Design review: an antibody Fv against a HIT family protein from Halobacteria

The surface covered here is a mixed one: two stretches of helix, a short piece of strand and the loops between them. It offers an exposed tryptophan, a small greasy patch, several acidic residues and a few basic ones. The target is a HIT family protein from Halobacteria, and the chain shown may be one domain of it. The binder is an antibody Fv, a VH and a VL domain. Every structure and every outcome below comes from computation, not from a laboratory measurement, so whether any of these designs really binds is unknown. Residues are numbered sequentially along each chain as shown.

Target sequence: MSDCVFCEIVADAESAHRLYEDDRTLAVLDDAPAATGHALVVPKAHHETLTDMPGDLASAVFWTVQRVAAGIEDALDPDGVSVVQSNGAAAGQEIGHAHVHVVPRHGDDDVTVSWPDDGEVDAETARRLRDAL
Starting design: VH: EVQLQESGPSLVKPSQTLSLTCSVTGDSKFSGQYSWIRKFPGNKLEYMGYINDRDYTEYHPSLKSRISITRDTSKNQHYLQLSSVTTEDTATYYCANGPYEYWGEGTLVTVSA VL: DIVLTQSPATLSVTPGDSVSLSCRASQSIERLLHWYQQKSHESPRLLIKYVSTSLSGIPSRFSGSGSGTDFTLSINSVETEDFGMYFCQQGYDSPTTFGGGTKLEIK

In silico complex, binder last:
Amino acid sequence: MSDCVFCEIVADAESAHRLYEDDRTLAVLDDAPAATGHALVVPKAHHETLTDMPGDLASAVFWTVQRVAAGIEDALDPDGVSVVQSNGAAAGQEIGHAHVHVVPRHGDDDVTVSWPDDGEVDAETARRLRDAL
Amino acid sequence: EVQLQESGPSLVKPSQTLSLTCSVTGDSKFSGQYSWIRKFPGNKLEYMGYINDRDYTEYHPSLKSRISITRDTSKNQHYLQLSSVTTEDTATYYCANGPYEYWGEGTLVTVSA
Amino acid sequence: DIVLTQSPATLSVTPGDSVSLSCRASQSIERLLHWYQQKSHESPRLLIKYVSTSLSGIPSRFSGSGSGTDFTLSINSVETEDFGMYFCQQGYDSPTTFGGGTKLEIK
Repeated sequence: MSDCVFCEIVADAESAHRLYEDDRTLAVLDDAPAATGHALVVPKAHHETLTDMPGDLASAVFWTVQRVAAGIEDALDPDGVSVVQSNGAAAGQEIGHAHVHVVPRHGDDDVTVSWPDDGEVDAETARRLRDAL
Repeated sequence: EVQLQESGPSLVKPSQTLSLTCSVTGDSKFSGQYSWIRKFPGNKLEYMGYINDRDYTEYHPSLKSRISITRDTSKNQHYLQLSSVTTEDTATYYCANGPYEYWGEGTLVTVSA
Repeated sequence: DIVLTQSPATLSVTPGDSVSLSCRASQSIERLLHWYQQKSHESPRLLIKYVSTSLSGIPSRFSGSGSGTDFTLSINSVETEDFGMYFCQQGYDSPTTFGGGTKLEIK
């Protein structure tokens, strides 16, 4: 039936610490957290990436992300919260079910979310993107 | 531990607006989604819509032009308004927490001249 | 909308019989299928979520199976308190939808 760990967690066939659940979304604690309170938000229906999801489902997922982030702020008082969603192996996606990391941050933590900043702006790239949108 | 109770008029005239209140007591750790569902004569259940605790709403497409769900956090209540009712809106109306683990007792609303 | 077709519409049985109730979806809904019981003058009660996960306090004689489009609720050795309506509900796509129900009644 399912080779997807998130589908098994959604169906309560694989255990997880469930934080929030509505009609279409589920939030759980990450089982190998980067920080105390590191949560994952997933659509219940299986979609591999953000762009595979219907727009209304993507919206529902992000409402749950907002709720979880606010809950983390209230319960854990972190210095910040990182929200990270990766699509494809090159972006670091390891599980083929869309999931959003919600990670509490502290000034001295060893969590890294950064990009190089030495690229150049290219007007032709901007034109191509506008044409595709 | 979560308890839901519907309240409002049991009789509404055609073309008027049906207005119902759901009062919620207790603590639901898995739900900030406050839904309305109705059961027609003949035992057909229809999801109507919800509001969440960030005031985002989603409505059944067939009702979208007539339905409004709102809430008052200070009273722990949420409200259904359904405009321009007809006799086909006669049903038992339930409030429920998604994912539908907790239901109110239901209130029968009859739409009749 | 995803249509859920329940069959049969009515099951007439004697207490002690074992029964199966069918729910068929118009498209795959994975395992996002839930079962409810509604007795006369009561609200719907969630029995089984995600096809086969029983809620706390549900008698072990209730079990669910299936995936994709075909789902079954089984009741081994029906008891008198089991008579009533049974509904399936899909949580796969918006809007969420319910089946038309199966009435379980005494023969």

In the starting model, VH covers the acidic loop and the tryptophan helix. VH Gln33 hydrogen-bonds to target Asp23, VH Asp53 forms a salt bridge with target Arg67, and VH Arg54 and Tyr56 pack on target Trp63. VH Glu58 pairs with target Arg24 but also sits near target Asp56, a like charge. VL covers the other side: Tyr50 packs on target Val10 and Ala11 and hydrogen-bonds to Glu21 and Lys44, Leu32 packs on Lys44 and Ala45, and Glu30 reaches His46. This design is the first baseline; each round edits the baseline, and an edit is carried forward only if the result is predicted to bind better.

The first round combines three edits: p.Tyr50Thr and p.Arg54Phe in the second CDR of VH, and p.Ser94Gln in the third CDR of VL. In the baseline, VH Tyr50 only grazes target Arg24, VH Arg54 lies on Trp63 and Gln66, and VL Ser94 makes slight contact with Arg24 and Asp56. Introduced into this binder, the trio is predicted to be an improvement for binding, and it becomes the baseline. VH Phe54 now packs on Trp63, Gln66 and Arg67, VL Gln94 packs on Arg24, and VH Thr50 makes only light contact with Asp23. VH Ser31 also gains a hydrogen bond to the backbone of Glu21. An aromatic ring is a natural partner for a tryptophan, which may help, but the three edits arrive together and none can be credited alone.

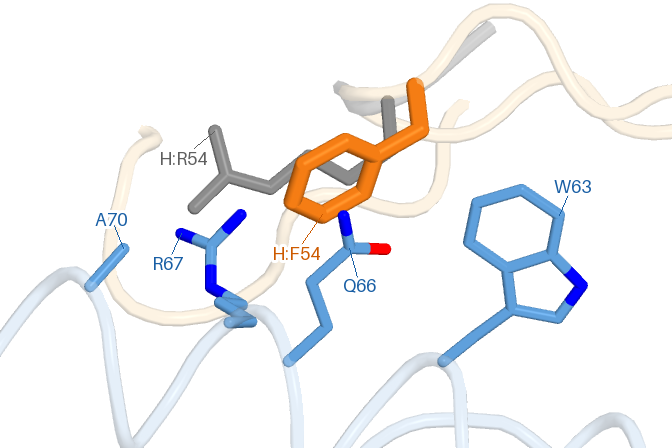
VH p.Arg54Phe beside target Trp63, Gln66, Arg67 and Ala70, with the old side chain in gray, the new one in orange and the target residues in blue. These views use one predicted model apiece and draw its polar contacts as dashes; only those that persist from model to model count as bonds in the text.

The next round makes one edit, VH p.Phe54Leu. The phenylalanine it replaces packs on target Trp63, Gln66 and Arg67. The edit is expected to leave binding about as it is, and the baseline stays. VH Leu54 makes only light contact with Trp63 and Gln66, and the VH Ser31 hydrogen bond to Glu21 disappears. The contacts shrink while the prediction holds level, so they do not explain the result; the ring may matter less than its packing suggests.

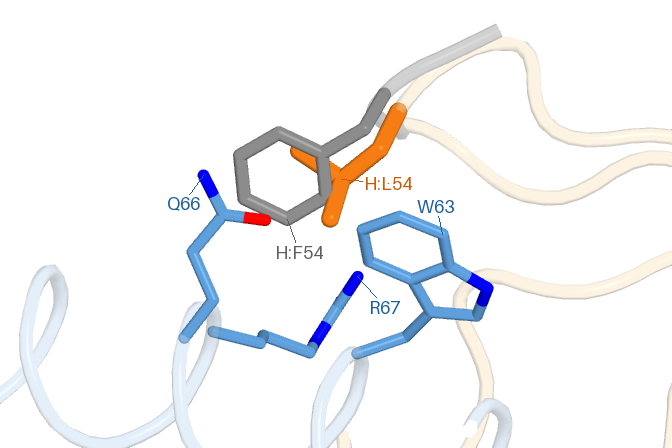
VH p.Phe54Leu beside target Trp63, Gln66 and Arg67.

VL p.Asp93Thr follows, in the third CDR of VL. Asp93 sits close to target Asp56, so two negative charges face each other. Mutant: VL p.Asp93Thr; predicted classification: affinity-neutral, or close to it. The baseline is kept. Thr93 has no lasting contact with the target, and VH Gln33 loses its packing on Asp23. Removing the like charge might be expected to help, yet no gain is predicted, perhaps because the lost packing offsets it.

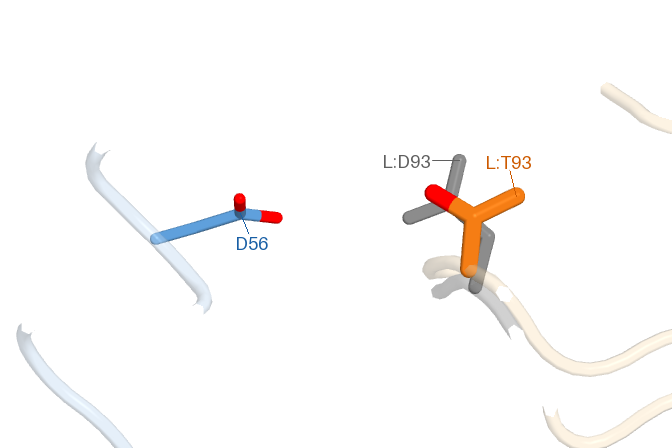
VL p.Asp93Thr beside target Asp56.

Attention moves to the first CDR of VL with p.Glu30Asp. Glu30 packs on target Ala45 and His46, and its side chain hydrogen-bonds to the backbone of His46. The binder with Asp30 should, by prediction, bind the target less avidly than the baseline, which therefore stands. Asp30 only grazes His46, and the hydrogen bond is gone. The charge is unchanged but the side chain is shorter, so lost reach is the likely reason.

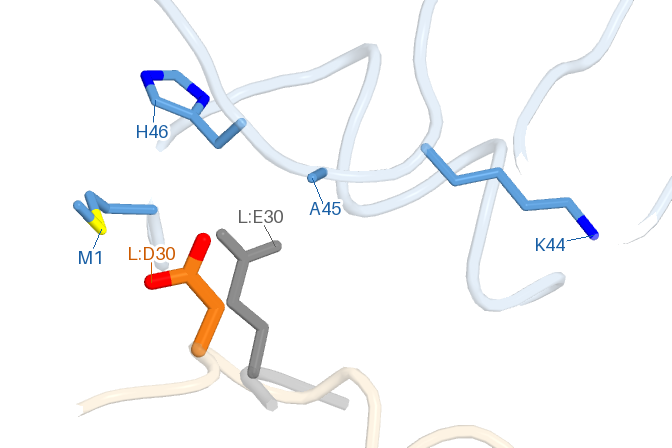
VL p.Glu30Asp beside target Met1, Lys44, Ala45 and His46.

Two VH edits come together in this round: p.Ser28Ala in the first CDR and p.Tyr100Asp in the third. Ser28 lightly touches target Arg67, while Tyr100 packs on Asp23 and hydrogen-bonds to it. The binder with both edits is predicted to underperform the baseline, and neither is kept. Ala28 has no lasting contact, and Asp100 places a negative charge near the negative Asp23. VH Pro99 stops packing on Asp22, although VH Tyr47 picks up a hydrogen bond to Asp23. Charge repulsion at position 100 is a plausible cause, but the pairing leaves the blame unassigned.

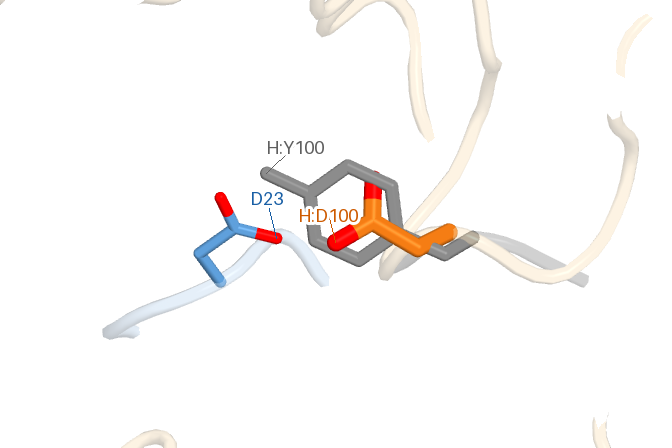
VH p.Tyr100Asp beside target Asp23.

Position 100 is edited again, as VH p.Tyr100His, alongside VH p.Gly32Trp in the first CDR. Gly32 lightly touches target Tyr20 and Arg67; Tyr100 has the Asp23 contacts just described. Introduced into this binder, the pair is predicted to be a nearly neutral change for binding, and the baseline remains. Trp32 makes only slight contact with Tyr20 despite its size, and His100 has no lasting contact at all. VH Ser31 loses its hydrogen bond to Glu21, and VH Glu58 comes close to Asp23, a like charge. These losses do not explain a level result, and one edit may be masking the other.

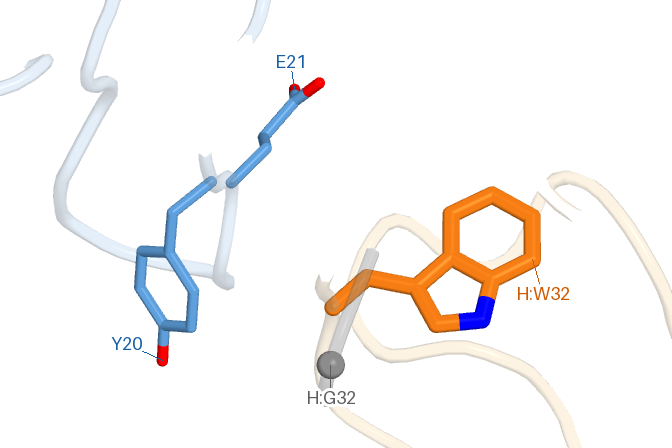
VH p.Gly32Trp beside target Tyr20 and Glu21, with the old binder laid onto the new pose.

The second CDR of VH now takes p.Asp53Ser and p.Phe54Leu together. Asp53 holds a salt bridge with target Arg67, and Phe54 packs on Trp63, Gln66 and Arg67. The pair is expected to weaken binding, and the baseline is unchanged. Ser53 keeps a hydrogen bond to Arg67 but has no charge to offer it, and Leu54 packs only on Arg67. Since p.Phe54Leu alone on this same baseline is predicted to be about neutral, the loss points towards position 53, where a negative charge suits the arginine.

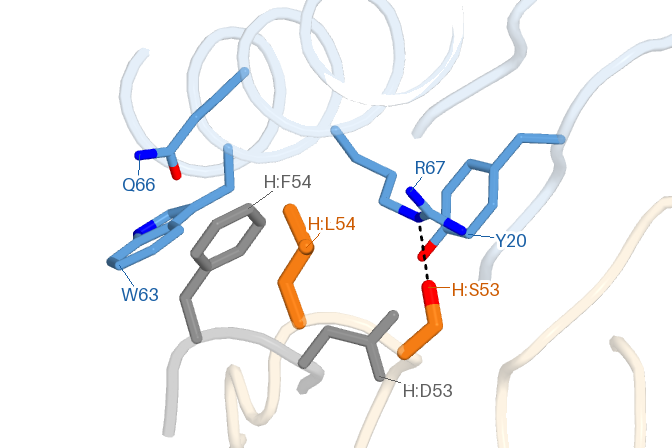
VH p.Asp53Ser and p.Phe54Leu beside target Tyr20, Trp63, Gln66 and Arg67.

VL position 30 returns with p.Glu30Gln. Glu30 still packs on target Ala45 and His46 and hydrogen-bonds to the backbone of His46. Mutant: VL p.Glu30Gln; predicted classification: affinity-enhancing. It joins the baseline. Gln30 keeps the hydrogen bond and the packing on His46 but gives up Ala45, while VL Lys49 now packs on Asp12 and VL Thr53 on Ala11. Glutamine matches glutamate in length without the charge, which suggests that this spot wants reach and polarity rather than a negative charge.

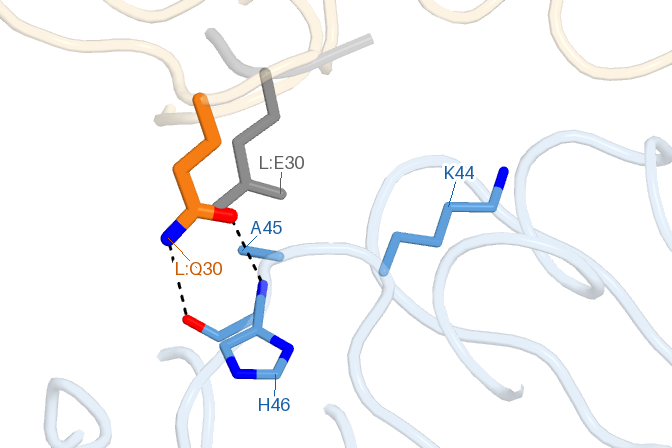
VL p.Glu30Gln beside target Lys44, Ala45 and His46.

Three edits make up this round: VH p.Tyr56Ile, VH p.Pro99Arg and VL p.Gln30Asn. Tyr56 packs on target Trp63, Pro99 packs on Glu21, Asp22 and Asp23, and Gln30 holds His46. The binder with all three should, by prediction, bind the target far less avidly than the baseline, and none is carried forward. The model does not settle on a reliable placement for this version, so its new contacts cannot be read. An arginine facing three acidic residues looks attractive on charge alone, yet it does not rescue the combination, and the contacts cannot say which edit does the damage.

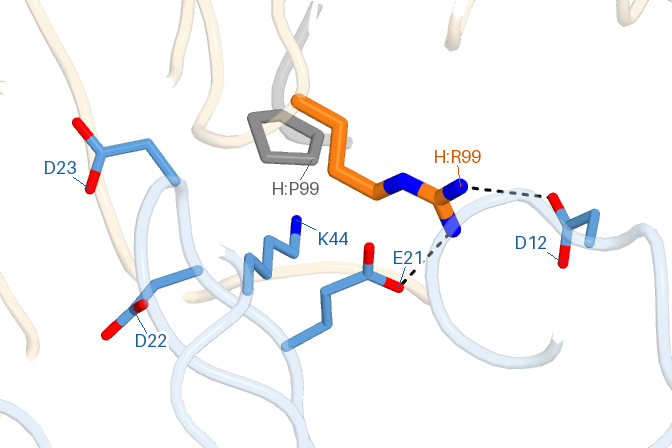
VH p.Pro99Arg beside target Asp12, Glu21, Asp22, Asp23 and Lys44.

Two VL edits are paired here, p.Arg31Tyr in the first CDR and p.Asp93Glu in the third. Arg31 has no lasting contact with the target, and Asp93 lies near target Asp56, a like charge. The binder with both is predicted to outbind the baseline and replaces it. Tyr31 packs on Cys7, Val10 and Ala11 and hydrogen-bonds to the backbone of Lys44, whereas Glu93 makes no lasting contact. A backbone hydrogen bond between VH Phe30 and Glu21 is lost. An aromatic residue suits this small greasy patch, so Tyr31 is the likelier contributor, though the two edits are not separated.

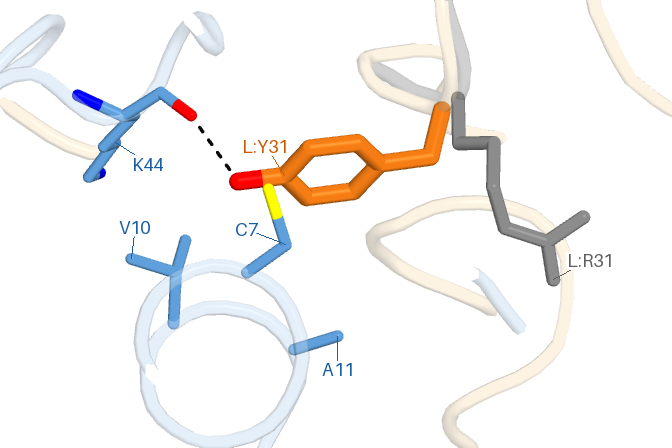
VL p.Arg31Tyr beside target Cys7, Val10, Ala11 and Lys44.

Next to it, VL p.Leu32Tyr is a single edit. Leu32 packs on target Lys44 and Ala45. Introduced into this binder, p.Leu32Tyr is predicted to be a severe setback for binding, and the baseline holds. Tyr32 does gain hydrogen bonds to the backbone of Lys44 and His46 and still packs on Ala45. However, VL Gln30 loses His46 entirely, VL Tyr31 loses Val10, and VH Glu101 comes near Glu21, a like charge. The bulkier side chain probably disturbs its neighbors, costing more than its own new bonds return.

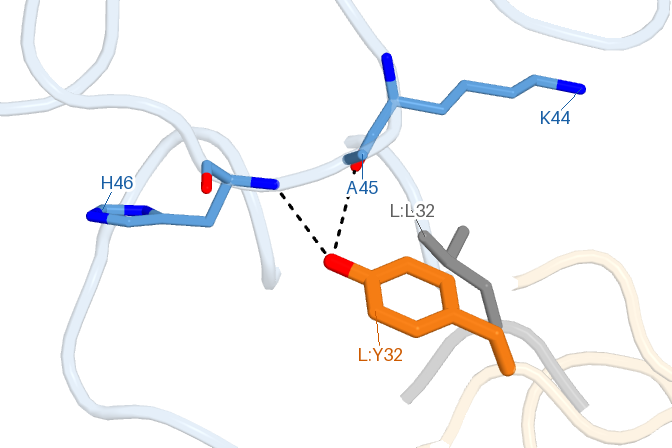
VL p.Leu32Tyr beside target Lys44, Ala45 and His46.

VL p.Tyr50Arg is tried in the second CDR. Tyr50 packs on target Val10, Ala11 and Lys44 and hydrogen-bonds to Glu21 and Lys44. The edit is expected to weaken binding greatly, and the baseline stays in place. Arg50 still packs on Val10 and Ala11, but both hydrogen bonds and the Lys44 contact are lost. Arginine shares its positive charge with Lys44, a likely part of the problem, and no salt bridge to Glu21 appears in return.

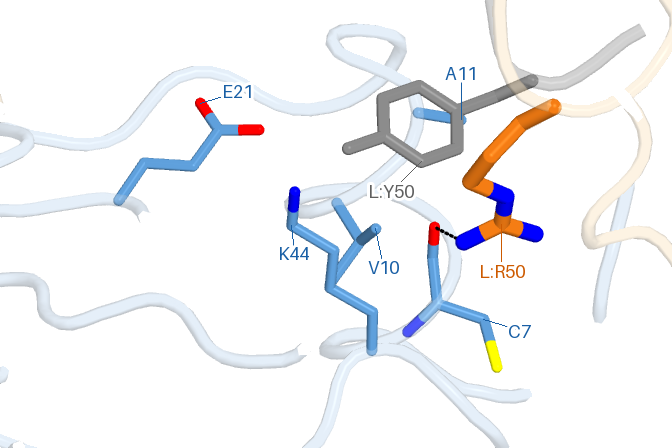
VL p.Tyr50Arg beside target Cys7, Val10, Ala11, Glu21 and Lys44.

VH p.Phe30Ser removes an aromatic ring from the first CDR of VH. Phe30 packs on target Tyr20 and Glu21. Mutant: VH p.Phe30Ser; predicted classification: affinity-neutral, or nearly so. The baseline is retained. Ser30 only grazes the same two residues, so the packing of Phe30 seems to add little to the prediction.

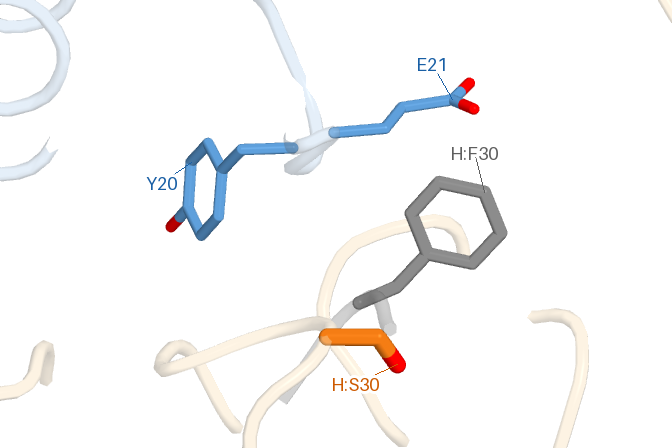
VH p.Phe30Ser beside target Tyr20 and Glu21.

VL position 30 comes up once more, with p.Gln30Tyr. Gln30 hydrogen-bonds to the backbone of target His46 and packs on that residue. The binder with Tyr30 should, by prediction, bind the target less avidly than the baseline, which is kept. Tyr30 finds no lasting contact, VL Tyr31 loses Val10 and Ala11, and VL Lys49 comes near Arg18, a like charge. A bulky ring seems a poor substitute for the slimmer glutamine here.

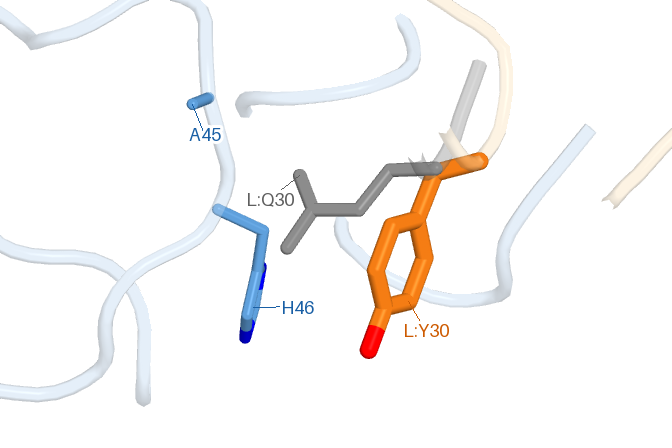
VL p.Gln30Tyr beside target Ala45 and His46.

VH p.Phe54Leu is repeated, now on the current baseline. Phe54 packs on target Trp63, Gln66 and Arg67. The binder with Leu54 is predicted to match the baseline closely, and no change is carried forward. Leu54 packs on Trp63 alone, which again suggests that a smaller greasy side chain is tolerated.

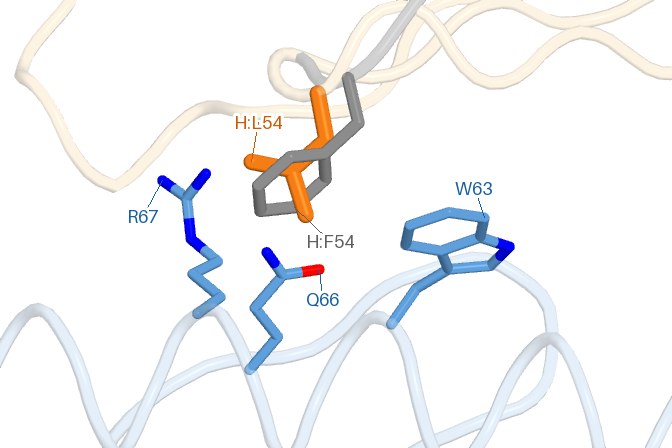
VH p.Phe54Leu on the later baseline, beside target Trp63, Gln66 and Arg67.

The same position then takes a polar residue, VH p.Phe54Gln, in place of the ring that packs on Trp63, Gln66 and Arg67. Introduced into this binder, it is predicted to be a roughly neutral change for binding, and the baseline stands. Gln54 packs on Trp63 and hydrogen-bonds to its backbone, which may make up for the lost aromatic contact.

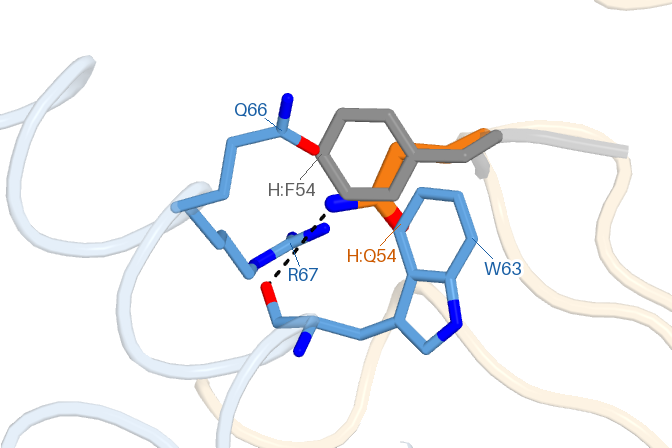
VH p.Phe54Gln beside target Trp63, Gln66 and Arg67.

The best design overall is therefore the one carrying VH p.Tyr50Thr and p.Arg54Phe with VL p.Glu30Gln, p.Arg31Tyr, p.Asp93Glu and p.Ser94Gln. It is predicted to bind far better than the starting design, and its modelled interface is confident.

Final design: VH: EVQLQESGPSLVKPSQTLSLTCSVTGDSKFSGQYSWIRKFPGNKLEYMGTINDFDYTEYHPSLKSRISITRDTSKNQHYLQLSSVTTEDTATYYCANGPYEYWGEGTLVTVSA VL: DIVLTQSPATLSVTPGDSVSLSCRASQSIQYLLHWYQQKSHESPRLLIKYVSTSLSGIPSRFSGSGSGTDFTLSINSVETEDFGMYFCQQGYEQPTTFGGGTKLEIK

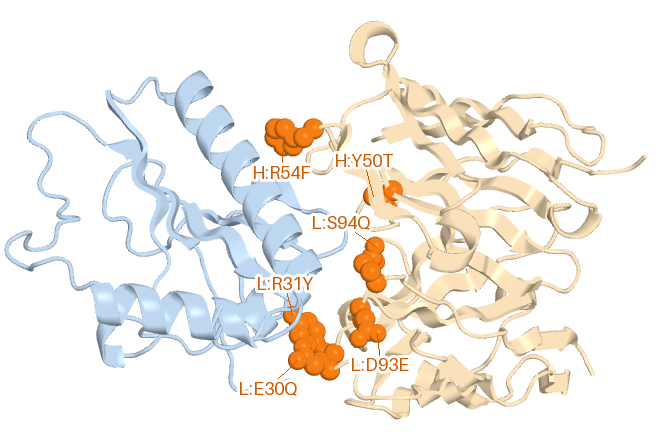
The whole final complex, with the target in pale blue, the binder in pale orange and the side chains that differ from the start as orange spheres.

What this target wants, as far as the predictions go, is a close fit from the VL side and well-matched charges from the VH side. On VL, they favor tyrosine at 50, which joins the greasy patch to Glu21 and Lys44, and leucine at 32, where a larger ring is costly. At VL 30 they favor glutamine: glutamate is weaker, aspartate appears too short and tyrosine too bulky, while asparagine is tested only in a failing combination. Tyrosine at VL 31 looks valuable over Cys7, Val10 and Ala11, although it arrives together with p.Asp93Glu.

On VH, the predictions favor a negative charge at 53 to meet Arg67. Position 54, over Trp63, accepts phenylalanine, leucine or glutamine about equally, and position 30 tolerates serine, so both leave room for other design goals. Near Asp22 and Asp23, adding negative charge is best avoided, as p.Tyr100Asp hints, though that edit is never tested alone. Replacing VH Tyr56 and Pro99 together with VL Gln30 is also disfavored, with the individual causes unresolved. The broader lesson is to check what a new side chain does to its neighbors: an edit can gain hydrogen bonds of its own and still be predicted to weaken the whole interface.